Q: The target is a ray (Batoidea) high affinity cGMP-specific 3',5'-cyclic phosphodiesterase 9A-like protein, isoform X3, or a portion of it: MLSCIEYMFHSLGLVNQFNINGITLKRWLLSVQENYRENPFHNFRHSFCVTQTMHGMIQLCELQARLKPIDILILMTSAVCHDLDHPGLNNT

The starting binder is a nanobody: QVQLQESGGGLVQAGGSLRLSCAASGTSVSRINVGWYRQAPGKQREWVAGIISGGLTAYADFVKGRFTISRDNAKNTVFLQMNSLKPEDTAVYYCNRIEPFYDEDDYPWGKGTQVTVSS

Computed backbone of the complex, before any changes:
Amino acid sequence: MLSCIEYMFHSLGLVNQFNINGITLKRWLLSVQENYRENPFHNFRHSFCVTQTMHGMIQLCELQARLKPIDILILMTSAVCHDLDHPGLNNT
Amino acid sequence: QVQLQESGGGLVQAGGSLRLSCAASGTSVSRINVGWYRQAPGKQREWVAGIISGGLTAYADFVKGRFTISRDNAKNTVFLQMNSLKPEDTAVYYCNRIEPFYDEDDYPWGKGTQVTVSS
């Protein structure tokens, strides 16, 4: 799952466009996965499915031609982290 | 309510360094996305760097490794370390939240902090 998310960020050009260090991206994803393990109400597999759906929608709807590059980055990072707030904090 | 305060600007010679601070209140900086922006006279405000709530960092192309954004959760502050400064880096620097689909003008901007780089 982590390597697939890395490829999604690369395939959208976000790593090059935002000068994201590849080691930092990998460490960030590992930290996110570890935080899901500490929150039993939140499932990293579900977050992966949301992220994969977001990646597909961005490509199918050609959102990179319609949105600012920073909006695309925030959409992807928000999908990865969407249930990672402090334990017991879910925004509806 | 979330508030962000910029500081640390000044006058510096080309090749020099400055560290800007963005102090947050009303939330932990670890829960929000924070960006640094700059506006030179007669130009539109432009994004410089960002740190995502999980700690992922991103930079505009013109930074070219010269700036580093970081976060200190104990001080509730985001920093922008600016090295190898050039006269074209002269601008007022602002920090603000980064939210998708929101224009920069939809969030209150602070006074900013002036950075002046002399040749």

Where do they meet?

A: On a mostly helical patch of the target that includes Phe18, Trp28, Ile74 and Leu75, which the binder covers mainly with CDR2 and CDR3. Numbering runs sequentially along each chain, with no antibody scheme. The structures and binding effects are all computed, not measured, and may be mistaken.

Q: Call the best design so far the template. Do N33K, I52L and F101E together improve its fit to the target?

A: No, predicted binding worsens sharply. The binder's Asn33 and Ile52 rest against target Ile74, and its Phe101 against target Leu67 and Leu75. The variant has no reliable pose. Two new charges beside hydrophobic side chains may be responsible, but no swap is isolated.

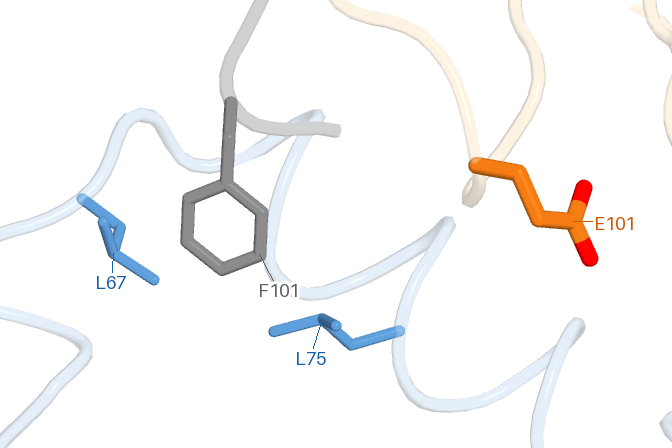
F101E overlaid on the earlier pose near target Leu67 and Leu75, with the old side chain gray, the new one orange and target residues blue. Here and below, any dashes link polar atoms that lie close in one sampled model; the text counts only contacts that most of the models share.

Q: Say whether Y59G raises binding.

A: It doesn't; it is predicted to lower it. In CDR2, Tyr59 hydrogen-bonds through its backbone to target Phe18 and Asn19. Glycine has the same backbone groups, yet the binder's placement becomes uncertain, perhaps because extra flexibility loosens this stretch.

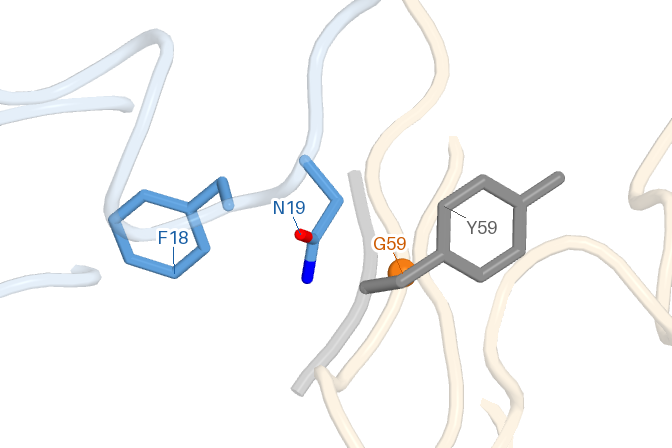
Y59G with target Phe18 and Asn19.

Q: If you tried I52L alone, what would you anticipate?

A: An improvement in predicted binding, and this becomes the template. The CDR2 side chain goes from touching target Ile74 and Thr77 to touching Leu73 and Ile74. Leucine is similarly hydrophobic but branches farther from the backbone, which may suit this helix better.

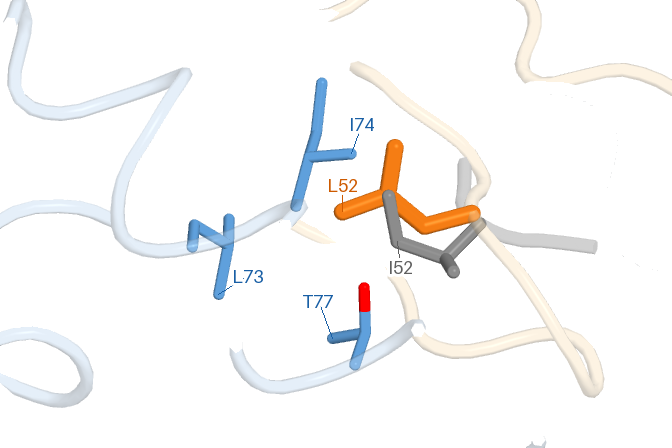
I52L with target Leu73, Ile74 and Thr77.

Q: V34I would impair recognition of the target. True?

A: Not true; modelled recognition stays about steady, and the swap isn't kept. Neither valine nor isoleucine at this CDR1 position makes a lasting target contact.

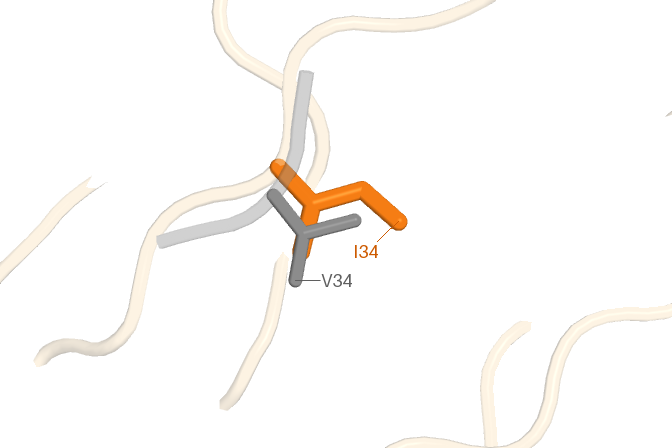
V34I, with no target residue near enough to draw.

Q: What's the effect of G55D on binding?

A: Neutral, by prediction, so the template stands. Glycine and aspartate at this CDR2 position both only graze target Trp28. The binder's Leu56 loses contact with target Leu25, at no evident cost.

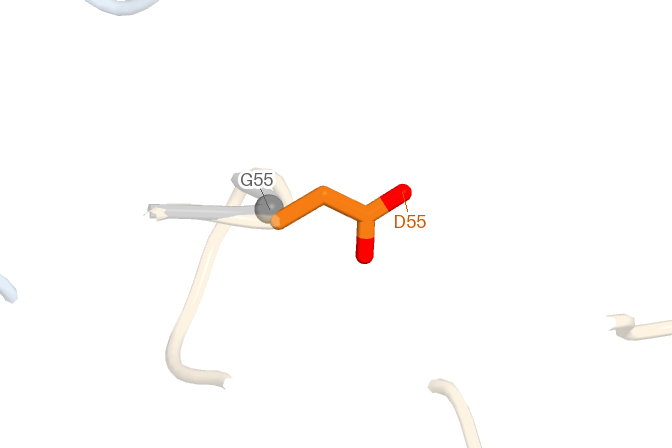
G55D, with no target residue in drawing range.

Q: Does G54S improve complementarity at the interface?

A: No, computed binding is far worse. Gly54 in CDR2 makes a backbone hydrogen bond to target Trp28, and with serine no dependable pose emerges. A small polar group may be poorly suited beside that aromatic ring, though the contacts don't establish the cause.

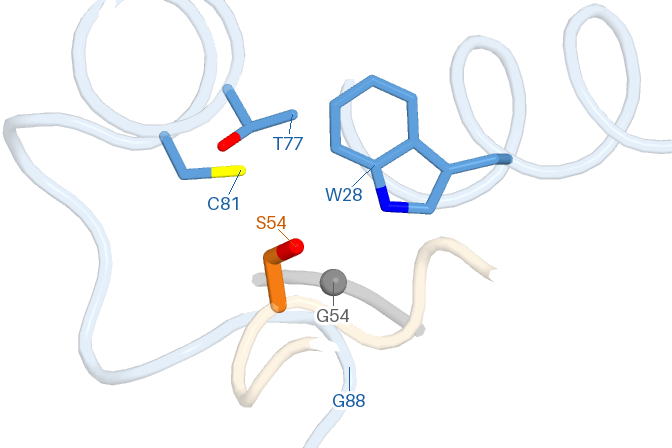
G54S with target Trp28, Thr77, Cys81 and Gly88.

Q: Say whether R97K, E99R and D103L together raise binding.

A: They don't; predicted binding drops steeply. In CDR3, Arg97 has no stable target contact, Glu99 brushes target Asp71 and Ile74, and Asp103 forms a salt bridge with target Lys68. The variant can't be placed with confidence. Removing the bridge and putting a positive charge near target Asp71 are both plausible causes.

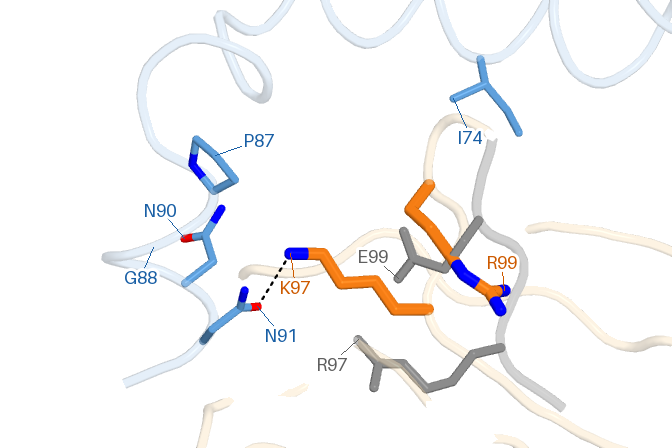
E99R and R97K with target Ile74, Pro87, Gly88, Asn90 and Asn91.

Q: What would you anticipate from F101Y?

A: A large predicted decline. Phe101 in CDR3 lies against target Leu67 and Leu75, with a backbone hydrogen bond to target Asp71. Tyrosine adds only a hydroxyl, yet leaves no trustworthy pose. Burying that polar group among leucines is probably costly.

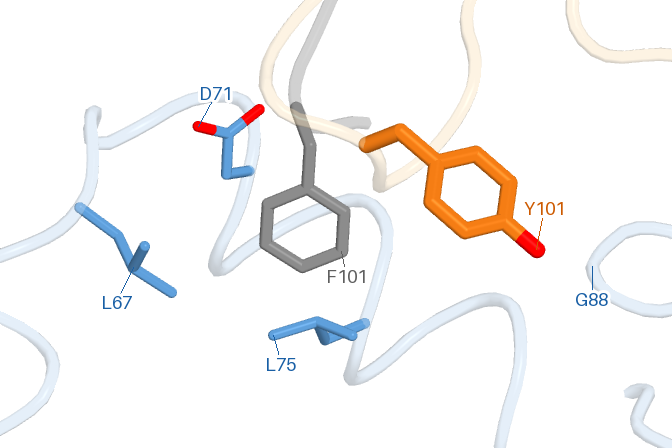
F101Y with target Leu67, Asp71, Leu75 and Gly88.

Q: Combining R31P, L52G and Y59I would impair recognition. True?

A: True, it is expected to suffer badly. The binder's Arg31 skims the target loop from Asp85 to Pro87, its Leu52 meets target Leu73 and Ile74, and its Tyr59 backbone bonds to target Phe18 and Asn19. No convincing pose remains. Glycine removes a packing side chain, while proline and isoleucine could alter the backbone, so the blame can't be assigned.

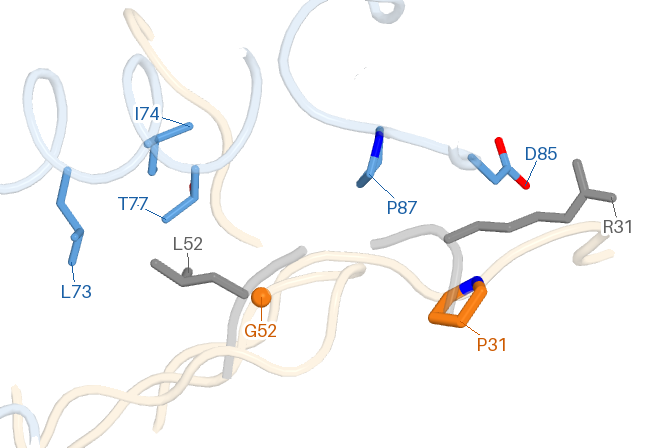
L52G and R31P overlaid on the earlier pose, with target Leu73, Ile74, Thr77, Asp85 and Pro87.

Q: And the effect of R31N?

A: Negative, strongly so in the prediction. Arg31 in CDR1 makes only glancing contact with target Asp85, His86 and Pro87, yet asparagine leaves the pose unresolved. Lost attraction to target Asp85 might contribute, but such light contacts don't explain the size of the drop.

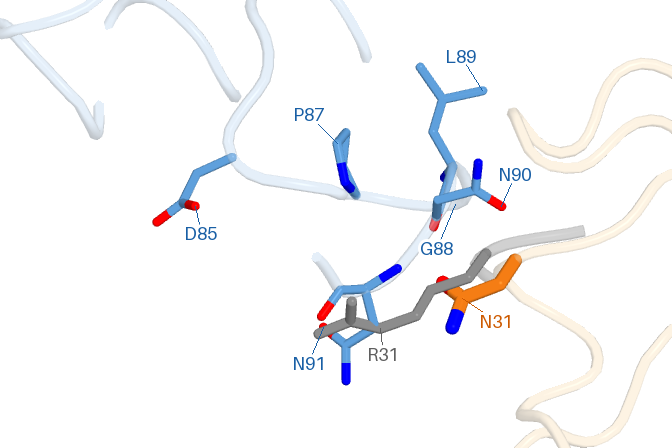
R31N with target residues including Asp85, Pro87 and Gly88.

Q: Do S28K, V34I and S53I together improve the fit?

A: Yes, predicted binding improves, and all three enter the template. CDR1 positions 28 and 34 have no lasting target contact before or after. In CDR2, Ser53 has a backbone hydrogen bond to target Trp28 and touches target Cys81, whereas Ile53 only brushes both. Elsewhere, binder Leu52 gains contact with target Thr77, and binder Phe101 with target Asp71. The benefit may be indirect, and no single swap can be credited.

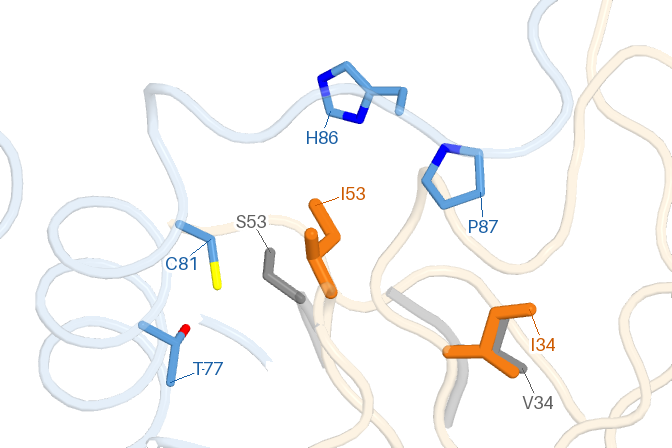
S53I and V34I with target Thr77, Cys81, His86 and Pro87.

Q: Say whether F101Y raises binding on this template.

A: It doesn't; computed binding again falls a long way. The binder's Phe101 engages target Leu67, Asp71 and Leu75, while tyrosine holds no stable contact. Binder Arg31 now meets target Pro87, without making up the loss. The hydroxyl seems unwelcome in both backgrounds.

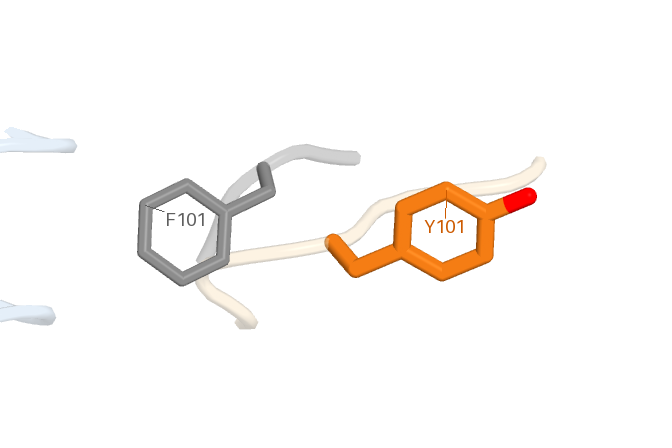
F101Y, with the earlier binder overlaid on the new pose.

Q: If you tried I53P, P100A and E104D, what would you expect?

A: A decline in modelled binding. The binder's Pro53 makes a backbone hydrogen bond to target Trp28, its Ala100 touches target Ile74 as proline does, and its position 104 still has no steady partner. However, binder Leu52 loses target Leu73, and binder Leu56 loses target Ile20. Adding one proline and removing another may reshape the loops enough to loosen that packing.

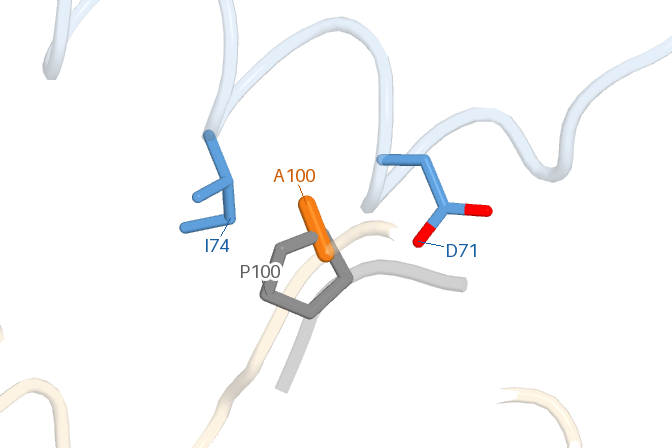
P100A with target Asp71 and Ile74.

Q: P100K would impair recognition. True?

A: True, and severely, as modelled. Pro100 in CDR3 sits against target Ile74, but lysine finds no lasting contact. The pose shifts, and binder Phe101 loses its backbone hydrogen bond to target Asp71. A flexible, charged residue probably replaces neither proline's nonpolar surface nor its restraint on the loop.

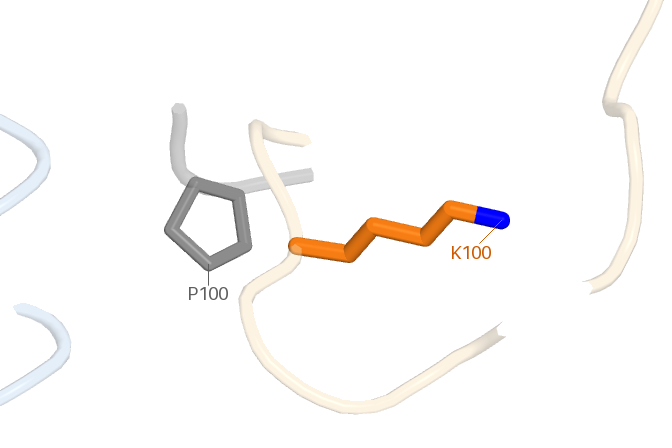
P100K, with the earlier binder superimposed on the new pose.

Q: What does L52N do to binding?

A: Negative, by a wide predicted margin. The binder's Leu52 nestles against target Leu73 and Thr77, and asparagine gives no credible pose. The two side chains are similar in size, which suggests that hydrophobicity matters here.

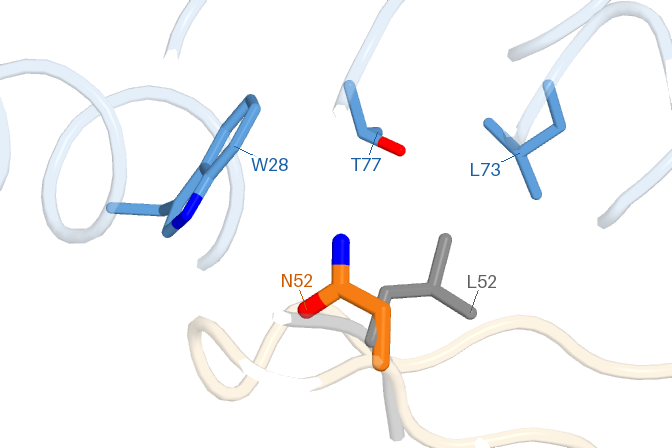
L52N with target Trp28, Leu73 and Thr77.

Q: Does K28D improve complementarity?

A: No, predicted binding is essentially unchanged, and lysine stays. Neither residue at this CDR1 position holds on to the target, which may be why reversing the charge matters so little.

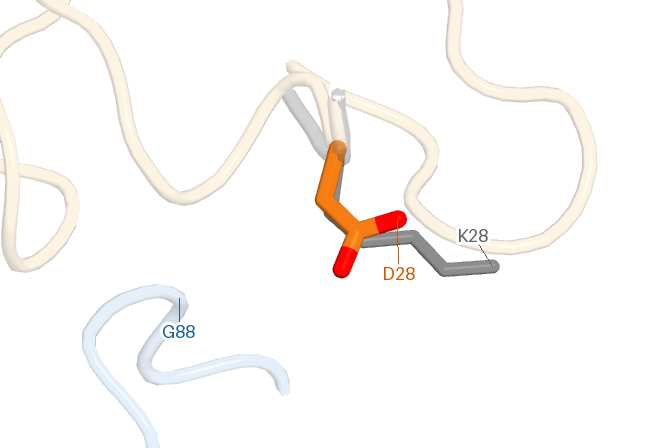
K28D with target Gly88.

Q: Say whether K28R, I98T and P100V together raise binding.

A: They don't; they are predicted to lower it. Binder position 28 still lacks a steady contact. In CDR3, Thr98 keeps isoleucine's contacts with target Ile70 and Ile74, and Val100 reaches target Leu75 as well as Ile74, but Phe101 stops packing against target Asp71. Threonine's polarity or the loss of proline's rigidity could outweigh the added contact.

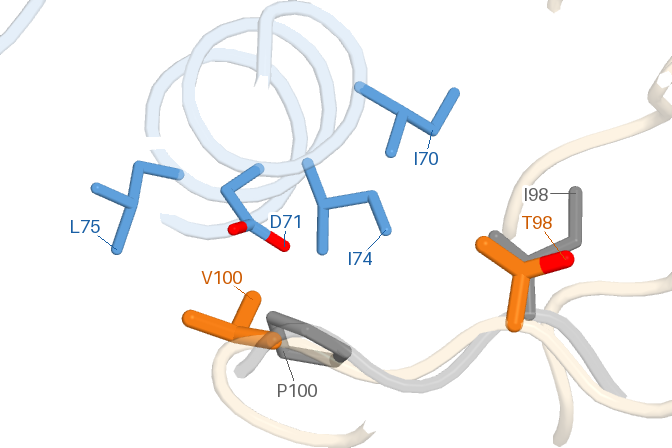
P100V and I98T with target Ile70, Asp71, Ile74 and Leu75.

Q: What outcome would you anticipate for G54M?

A: A predicted improvement, and the swap joins the template. Where glycine offers a backbone hydrogen bond to target Trp28, methionine reaches from CDR2 across target Trp28, Val32, Asn35 and Leu84. Serine's result on an earlier template therefore need not mean there is no room. A long, flexible, nonpolar side chain can apparently cover a surface that a short polar one cannot.

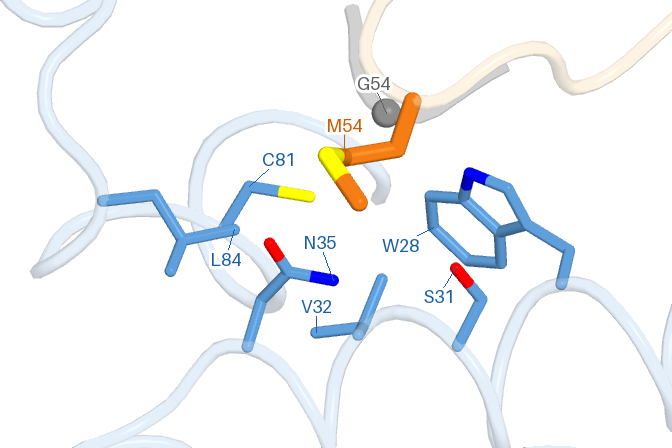
G54M with target Trp28, Ser31, Val32, Asn35, Cys81 and Leu84.

Q: F101G would impair recognition. True?

A: True, computed recognition is weaker, so phenylalanine stays. Glycine keeps the backbone hydrogen bond to target Asp71 but gives up the ring's packing against target Leu67, Asp71 and Leu75. Binder Met54 also loses target Asn35. The ring evidently supplies something that the backbone bond cannot.

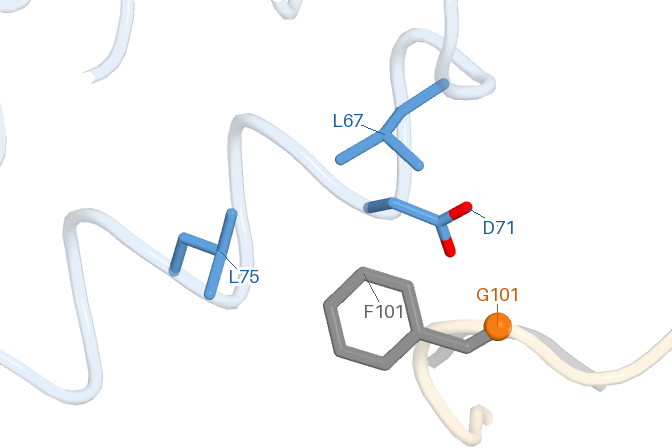
F101G with target Leu67, Asp71 and Leu75.

Q: Which design is best overall?

A: The one carrying S28K, V34I, I52L, S53I and G54M. It is predicted to bind far better than the start, with a confidently modelled interface. Its sequence is: QVQLQESGGGLVQAGGSLRLSCAASGTKVSRINIGWYRQAPGKQREWVAGILIMGLTAYADFVKGRFTISRDNAKNTVFLQMNSLKPEDTAVYYCNRIEPFYDEDDYPWGKGTQVTVSS

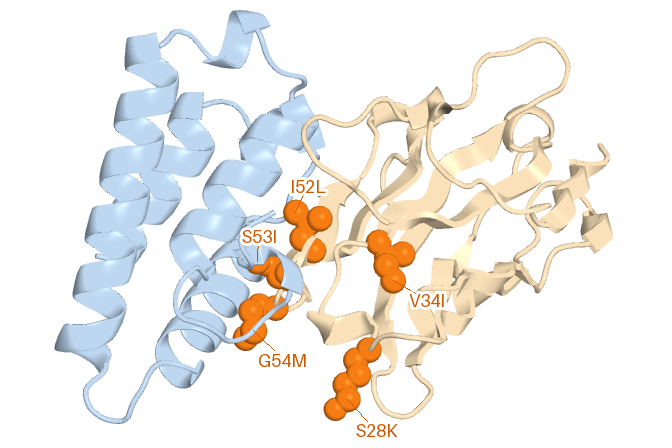
The whole final complex, with the target pale blue, the binder pale orange and side chains that differ from the start as orange spheres.

Q: So what does this target want from a binder?

A: The predictions favor hydrophobic packing from two loops. In CDR2, they favor leucine at 52 against target Leu73 and Thr77, and methionine at 54 across target Trp28, Val32 and Leu84. The binder's Leu56 covers target Ile20, Leu25 and Trp28. In the final model its Ile53 also meets target Cys81 and His86 and bonds through its backbone to target Trp28, though that swap is never tested alone.

In CDR3, they favor phenylalanine at 101 against target Leu67 and Leu75, and proline at 100 against target Ile74. Isoleucine at 98 adds nonpolar contact, with less direct evidence. Elsewhere in the binder, they favor keeping Tyr59, whose backbone pairs with target Phe18, and Arg31, beside target Pro87.

They disfavor small polar residues at binder positions 52 and 54, lysine at 100, a hydroxyl or a missing ring at 101, glycine at 59 and asparagine at 31. Replacing the acidic residues at 99 and 103 together also looks risky. The single swaps at 28, 34 and 55, where the binder has little or no target contact, leave predicted binding about level.